# Mutating an antibody Fv against an ArsR/SmtB transcription factor

A charged arginine stands out from a loop of mostly nonpolar residues on the target, an ArsR/SmtB family transcription factor from an unclassified Curtobacterium. All structures and binding changes here come from computation, not measurement.

Target, possibly a single domain: MSESSSEPAVLDIISGLGNVTRALIIRSLSGMATPRSADEIAETLNVSRDNAQEHIAVLAKLGVLTLTPAAGPTARPRYLVDTETLSRRLEQTRTYLLNQ

Starting Fv: VH: EVKLHQSGAELVNPGASVKISCKAPGYFSTFLYIEWVKQRPGHGLEWIGEINPSNGKTNYNEKFKDKATFTADTSSNTAYMQLSSLTSDDSAVYYCAKGNFTYWGQGTTVTVSS VL: DIELTQSPSSMYASLGERVTITCKASQDIEGLINWFQQKPGKSPKTLIYHTTSLKDGVPSRFSGSGSGQDYSLIISSLEFEDMGIYYCLQALELPLTFGGGTKLELK

Predicted structure:
């Protein structure tokens, strides 16, 4: 059944987005014109780099954030919101919750 | 729907300064940038830079670092761009935009008299 | 700075025609290109961000494609309201840079 096969993905996205810091990461990145590094995200949110990296890893595993290629061997990874993936997973969540 | 309101047109003398406002009622509550863009008649668009009104962080295009200064007042939800030492090359329409250009102000025309 | 070269600088097209506007970057920009439409006397309006993502409310006749250095904006069937100037913008790194614009006029 398509509903049963989509339920784990919906519950994963709910759990992943059910954190204030992770929601703020998504919102802040969506309000920026370019991808941002973990240091830049941490500075924006006034949290530690390690804390930001932990939350970024959760969001990246969900496909909500994507990594841009580093511009050199010492360049830090930069992140942006995968708006297509986020929108798709939110729409799946809406459909699941509304039993549609 | 325009969520940003810019100050009105300016006619100024060479060498003067002008300060353009960009107001977004209810906008500056979180981690969003205001982008500033220049458009001269018959020319395309140029990115001047950006400011995060909530913490004051700025990024300037190197071409404009000695021309433009960004400030913001979170209590009035207003961002500002000051242009200094005006010349005829500064005659343009200036836009503010929020987020990654999701919404734009209506533009402010600056005319530097000859 | 990353330079964007738009082609053509201007063009004429008939209603119902398929229109393609191209934007070439001076380096790989990893799909981080946005497209804007500007009508005379108006502010620019975002059509597409990150190559293919339509902004809410933009008609489905607009689409984008490309990768690496080469990107396109496509209007599948031109309508009268689509006349104006189109700009691309690279969003990979600061300073943000725009293409030179493409003026689209009715034939």
């Amino acid at each position: 059944m398509s509903e049963s096969s989509s339920e784990p993905a919906v519950l994963d996205i709910i759990s992943g987005l059910g954190n204030v810091t992770r929601a703020l990461i998504i919102r802040s990145l969506s309000g920026m014109a370019t991808p941002r590094s973990a240091d830049e995200i941490a500075e924006t949110l006034n949290v530690s780099r390690d804390n930001a990296q932990e939350h970024i890893a959760v969001l990246a595993k969900l496909g909500v954030l994507t990594l841009t290629p580093a511009a050199g061997p010492t360049a830090r990874p930069r992140y942006l919101v995968d708006t297509e993936t986020l929108s798709r997973r939110l729409e799946q969540t809406r459909t699941y919750l509304l039993n549609q | 729907e325009v969520k940003l309101h810019q100050s009105g047109a300016e006619l100024v003398n060479p060498g003067a300064s002008v300060k353009i406002s960009c107001k977004a009622p209810g906008y500056f509550s979180t981690f969003l940038y205001i982008e500033w863009v220049k458009q001269r008649p018959g020319h395309g668009l140029e990115w001047i830079g950006e400011i995060n009104p909530s913490n004051g962080k700025t990024n300037y295009n190197e071409k404009f670092k000695d021309k433009a200064t960004f400030t913001a007042d979170t209590s009035s939800n207003t961002a500002y761009m000051q242009l200094s030492s005006l010349t005829s090359d500064d005659s343009a329409v200036y836009y503010c935009a929020k987020g990654n250009f999701t919404y734009w102000g209506q533009g402010t025309t600056v005319t530097v008299s000859s | 700075d990353i330079e964007l070269t738009q082609s053509p600088s201007s063009m004429y097209a008939s209603l119902g025609e398929r229109v393609t506007i191209t934007c070439k970057a001076s380096q790989d920009i990893e799909g981080l290109i946005n497209w804007f439409q500007q009508k005379p006397g108006k502010s620019p309006k975002t059509l597409i961000y990150h190559t293919t993502s339509l902004k809410d409310g933009v008609p489905s006749r607009f689409s984008g494609s490309g990768s690496g250095q080469d990107y396109s904006l496509i209007i599948s069937s031109l309508e009268f309201e689509d006349m104006g100037i189109y700009y691309c913008l690279q969003a990979l790194e600061l300073p943000l840079t725009f293409g030179g614009g493409t003026k689209l006029e009715l034939k």

Numbering is sequential along each chain. Antibody residues are marked heavy or light; all others are the target's. Each mutant is built on and compared with the incumbent, the best design so far.

## Heavy p.Tyr33Arg / light p.Glu93Leu

Q: Heavy Tyr33 packs against Met32 and hydrogen-bonds to Gly31, backbone to backbone; light Glu93 grazes Thr34 and Arg78. What is the predicted effect on binding?

A: Strongly negative. No reliable pose emerges. A positive charge near Arg36 may be unwelcome, but either mutation could be responsible.

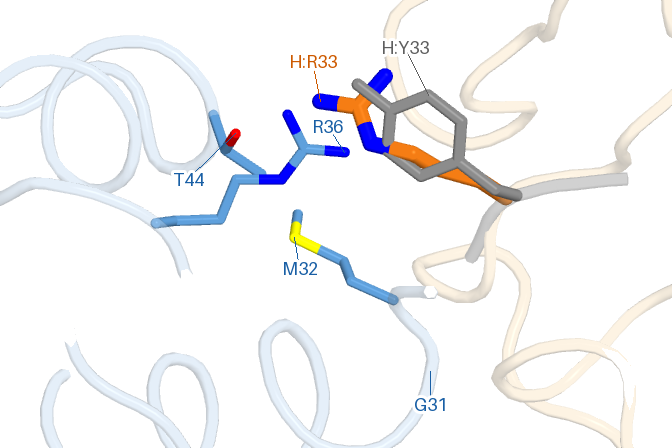
Heavy p.Tyr33Arg near Gly31, Met32 and Arg36, with the old side chain gray, the new orange and target residues blue. The close-ups each come from a single predicted structure, whose polar contacts are dashed; a bond that most other predictions lack is treated as absent in the text.

## Heavy p.Tyr33Gly / light p.Leu94Ile

Q: Heavy Tyr33 contacts Gly31 and Met32; light Leu94 brushes Thr34. Could these mutations boost predicted affinity?

A: No, they likely reduce it. The pose is uncertain. Glycine may leave Met32 uncovered and loosen the backbone, though its effect is not isolated.

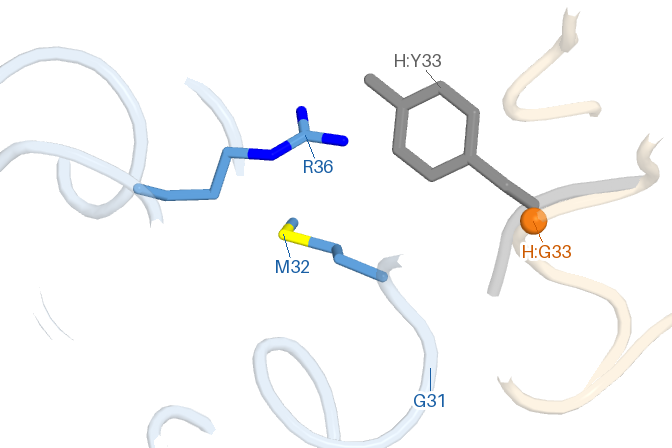
Heavy p.Tyr33Gly, overlaid on the incumbent's pose, near Gly31, Met32 and Arg36.

## Light p.Leu32Arg/p.His50Ile

Q: Light Leu32 rests on Pro35 and Leu80, which light His50 also grazes. Is this mutant predicted to bind more weakly or more strongly?

A: Much more weakly, with no dependable pose. Charge plausibly suits this nonpolar patch poorly, although both mutations may contribute.

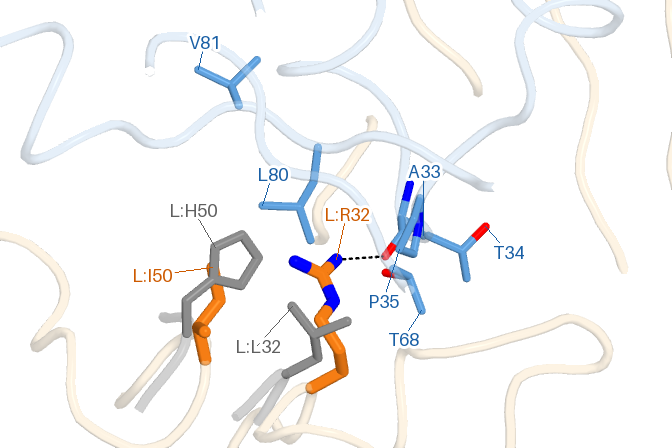
Light p.Leu32Arg/p.His50Ile near Pro35, Thr68 and Leu80.

## Light p.Glu30Trp

Q: Light Glu30 lies against Pro69. What is the predicted effect on binding?

A: Positive, so this mutant becomes the incumbent. Tryptophan keeps the contact, and heavy Asn100 gains packing on Ala33. A broad aromatic face probably suits the proline ring better than a carboxylate does.

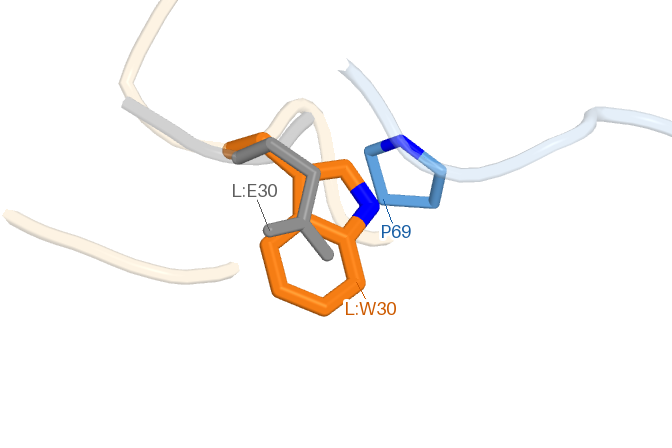
Light p.Glu30Trp beside Pro69.

## Heavy p.Tyr33Val

Q: In the new incumbent, heavy Tyr33 packs on Met32. Could valine raise predicted affinity?

A: No, it likely stays level. Valine trades that packing for a backbone hydrogen bond with Gly31, while heavy Leu32 loses its Gly31 contact. The aromatic ring seems dispensable.

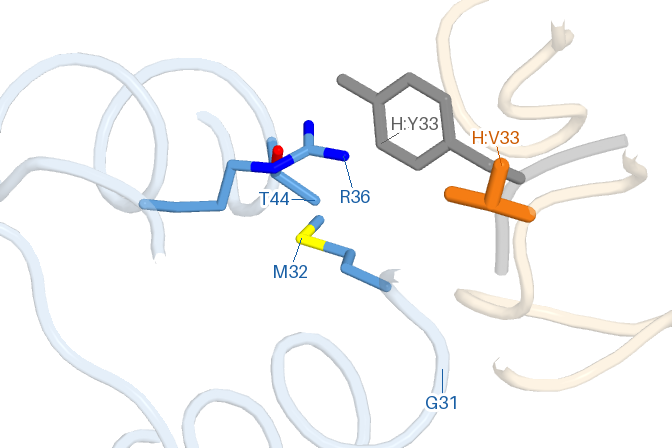
Heavy p.Tyr33Val near Gly31 and Met32.

## Heavy p.Tyr33Phe

Q: With phenylalanine replacing heavy Tyr33 against Met32, is predicted binding weaker or stronger?

A: Probably neither. Phenylalanine keeps the packing and bonds to the Gly31 backbone, while heavy Asn100 loses its own Gly31 bond and its Ala33 contact. The hydroxyl apparently adds little.

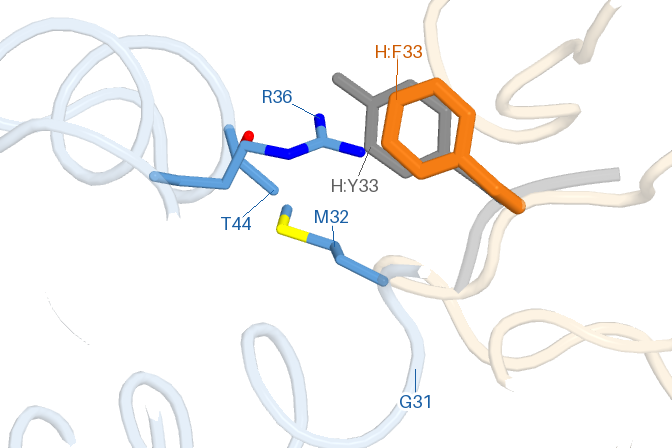
Heavy p.Tyr33Phe near Gly31 and Met32.

## Heavy p.Asn100Leu

Q: Heavy Asn100 makes a backbone hydrogen bond with Gly31 and nestles against Gly31, Met32 and Ala33. How does leucine affect predicted binding?

A: Negatively. Leucine retains only Ala33, although heavy Tyr33 picks up a Gly31 backbone bond. Compact, polar asparagine probably fits this stretch of backbone better.

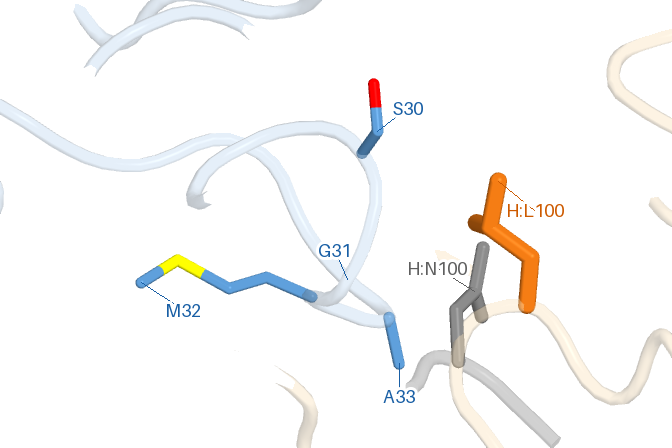
Heavy p.Asn100Leu beside Gly31, Met32 and Ala33.

## Heavy p.Tyr33Leu/p.Gly99Glu

Q: Heavy Tyr33 leans on Met32; heavy Gly99 skims Ser30 and Gly31. Could this pair improve predicted affinity?

A: No, it likely holds steady. Leucine keeps Met32 and glutamate forms a salt bridge with Arg27, but heavy Leu32 leaves Gly31. Stripping water from the charges may cancel the bridge's benefit.

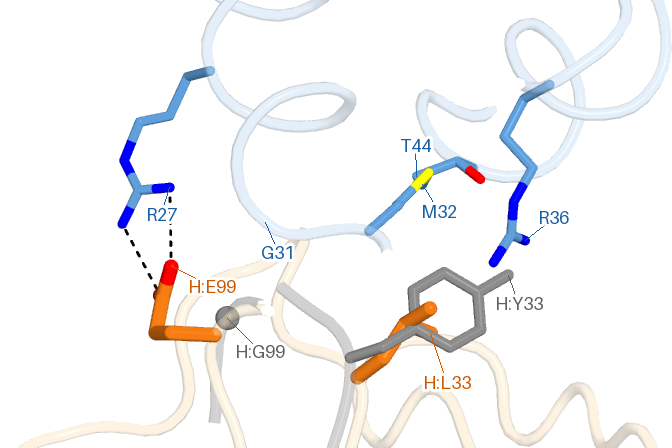
Heavy p.Tyr33Leu/p.Gly99Glu near Arg27, Gly31 and Met32.

## Heavy p.Leu32Gln/p.Asn100Leu

Q: Heavy Leu32 packs on Gly31, and heavy Asn100 engages Gly31 through Ala33. Is predicted binding weaker or stronger?

A: Weaker, most likely. Glutamine only grazes Gly31; leucine reaches Met32 and Ala33 but lacks the hydrogen bond. Heavy Phe31 exchanges Leu45 for Arg27. Losing the asparagine, already unfavorable alone, may be explanation enough.

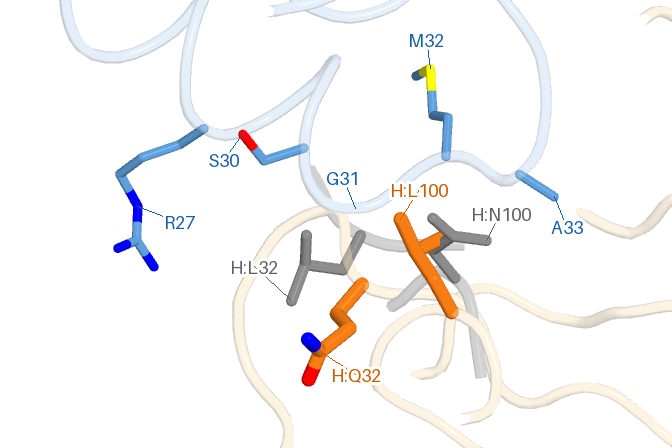
Heavy p.Leu32Gln/p.Asn100Leu near Arg27, Gly31, Met32 and Ala33.

## Heavy p.Glu50Leu / light p.Ser53Val

Q: Heavy Glu50 forms a salt bridge with Arg36; light Ser53 brushes Thr83 and Glu84. What is the predicted effect on binding?

A: Negative. Leucine merely grazes Met32, and valine Thr83. Heavy Lys57 gains a bridge to Glu43, but heavy Asn100 loses its Gly31 bond and Met32 packing. Leaving Arg36 unpaired is a plausible cause, though not an isolated one.

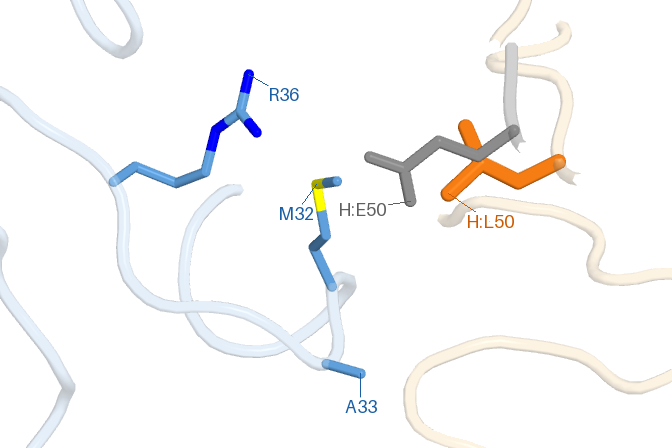
Heavy p.Glu50Leu near Met32, Ala33 and Arg36.

## Heavy p.Gly99Arg/p.Phe101Tyr

Q: Heavy Gly99 skims Ser30 and Gly31, and heavy Phe101 skims Ala33. Could these larger residues boost predicted affinity?

A: No, they likely lower it. Neither holds a lasting contact. Heavy Tyr33 takes over the Gly31 bond from heavy Asn100, which also leaves Met32 and Ala33. The new neighbors may displace the asparagine.

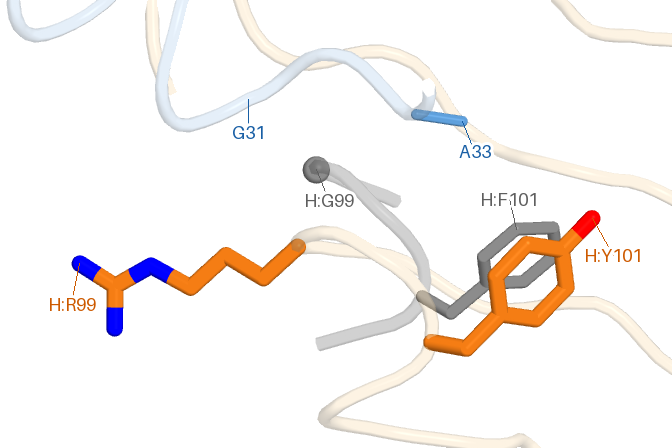
Heavy p.Gly99Arg/p.Phe101Tyr near Gly31 and Ala33.

## Light p.Leu32Pro/p.Glu93Leu

Q: Light Leu32 covers Pro35 and Leu80; light Glu93 grazes Thr34, Ala71 and Arg78. Is predicted binding weaker or stronger?

A: Far weaker, without a trustworthy pose. Proline may distort the antibody loop. However, both mutants carrying light p.Glu93Leu fare very poorly, so that mutation is also suspect.

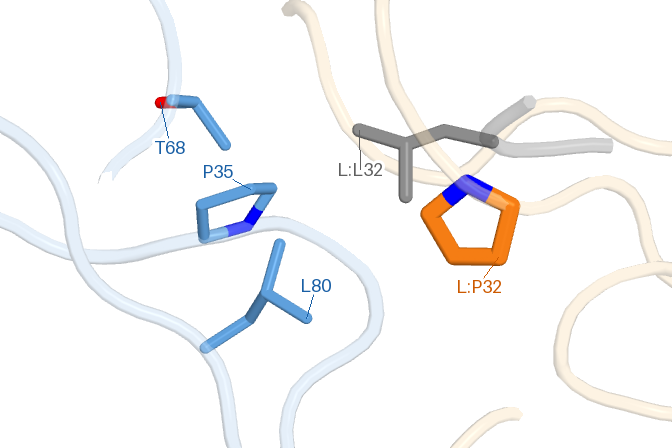
Light p.Leu32Pro, overlaid on the incumbent's pose, near Pro35 and Leu80.

## Heavy p.Phe101Leu / light p.Leu32Thr

Q: Heavy Phe101 brushes Ala33, while light Leu32 packs on Pro35 and Leu80. What happens to predicted binding?

A: It declines. Heavy Leu101 has no stable contact, and threonine just reaches Pro35. Light Tyr49 gains Thr83, but heavy Asn100 loses Met32. Threonine may be too short and polar for the patch, though either mutation could matter.

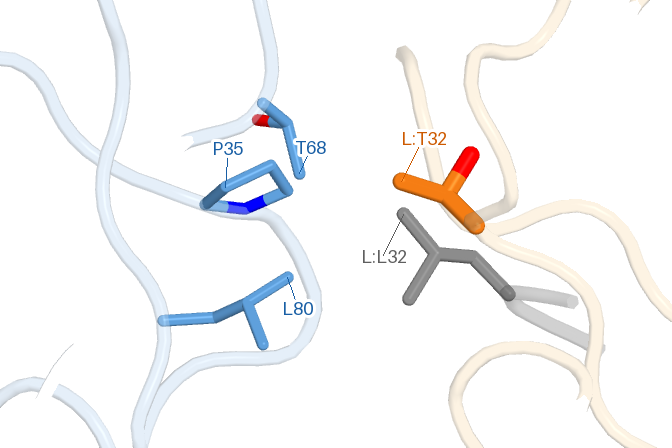
Light p.Leu32Thr near Pro35 and Leu80.

## Heavy p.Tyr33Val / light p.Ile33Leu

Q: Heavy Tyr33 packs on Met32; light Ile33 has no consistent target contact. Could this pair boost predicted affinity?

A: Yes, it likely does, and both mutations enter the incumbent. Valine packs on Met32 and heavy Asn52 gains a hydrogen bond to Thr44, while heavy Phe31 loses Leu45 and heavy Leu32 loses Gly31. Since valine alone is neutral, light Leu33, still out of contact, may help indirectly, perhaps only in this combination.

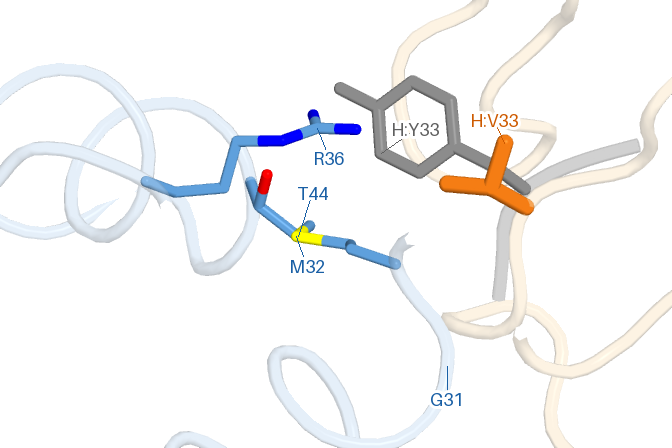
Heavy p.Tyr33Val near Gly31, Met32 and Thr44.

## Heavy p.Phe28Glu/p.Phe31Gly

Q: Heavy Phe28 makes no regular contact; heavy Phe31 packs on Leu24, Ser28 and Thr44. Is predicted binding weaker or stronger?

A: Stronger, most likely, and both mutations are carried forward. Neither new residue steadily touches the target, so the contacts do not explain the gain.

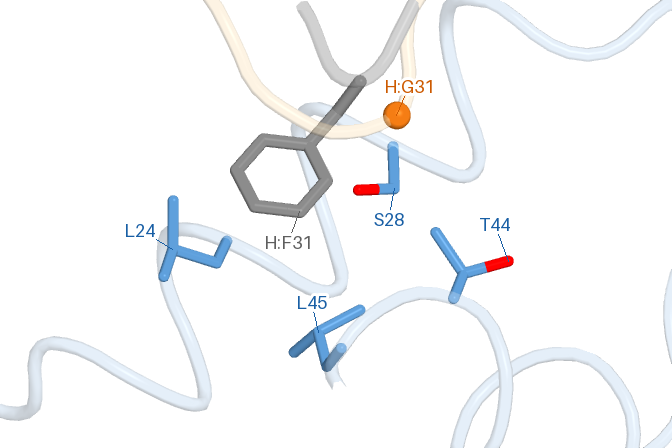
Heavy p.Phe31Gly near Leu24, Ser28 and Thr44.

## Light p.Trp30Val/p.Leu32Phe

Q: Light Trp30 rests on Pro69, and light Leu32 on Pro35 and Leu80. What is the predicted effect on binding?

A: Negative. Valine still meets Pro69, and phenylalanine adds Thr68 to leucine's partners. Valine may cover too little surface, or phenylalanine may crowd its patch; the pair cannot separate these possibilities.

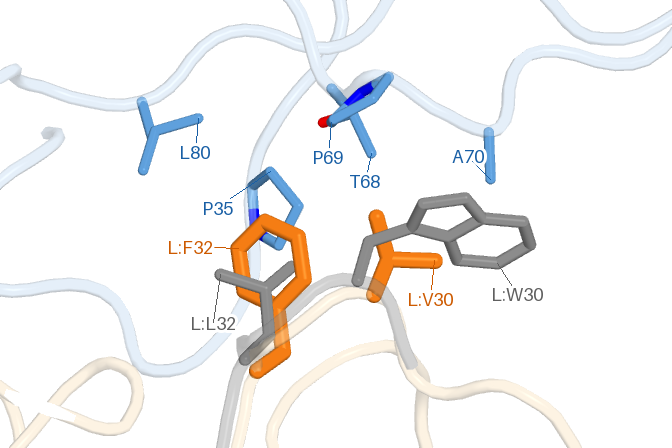
Light p.Trp30Val/p.Leu32Phe near Pro35, Thr68, Pro69 and Leu80.

## What the target wants

The best design carries heavy p.Phe28Glu/p.Phe31Gly/p.Tyr33Val and light p.Glu30Trp/p.Ile33Leu. Its modelled interface is confident, and its predicted binding far exceeds the starting design's.

Final Fv: VH: EVKLHQSGAELVNPGASVKISCKAPGYESTGLVIEWVKQRPGHGLEWIGEINPSNGKTNYNEKFKDKATFTADTSSNTAYMQLSSLTSDDSAVYYCAKGNFTYWGQGTTVTVSS VL: DIELTQSPSSMYASLGERVTITCKASQDIWGLLNWFQQKPGKSPKTLIYHTTSLKDGVPSRFSGSGSGQDYSLIISSLEFEDMGIYYCLQALELPLTFGGGTKLELK

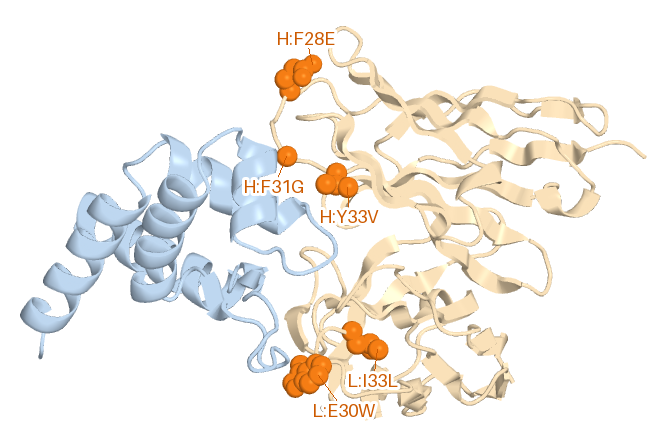
The final complex, with the target pale blue, the binder pale orange and mutated side chains as orange spheres.

The predictions favor a broad aromatic at light 30 against Pro69 and a compact, polar asparagine at heavy 100 against Gly31 and Met32, the two preferences supported by single mutations. Paired mutations suggest keeping leucine at light 32 over Pro35 and Leu80, and an acid at heavy 50 facing Arg36. Heavy 33 tolerates several hydrophobic side chains, and heavy 31 needs none when heavy 28 is glutamate.

Around these, the model has heavy Asn52 hydrogen-bonding to Thr44, heavy Lys57 pairing with Glu43, and light Leu92 making a backbone hydrogen bond to Arg78. Heavy Leu32, light Leu94 and light Leu96 pack on Arg27, Thr34 and Ala33, respectively.

The predictions disfavor leucine at heavy 100. On the weaker evidence of pairs, they also discourage arginine or glycine at heavy 33, replacing light Leu32 or light Glu93, and changing both neighbors of heavy Asn100 to larger residues.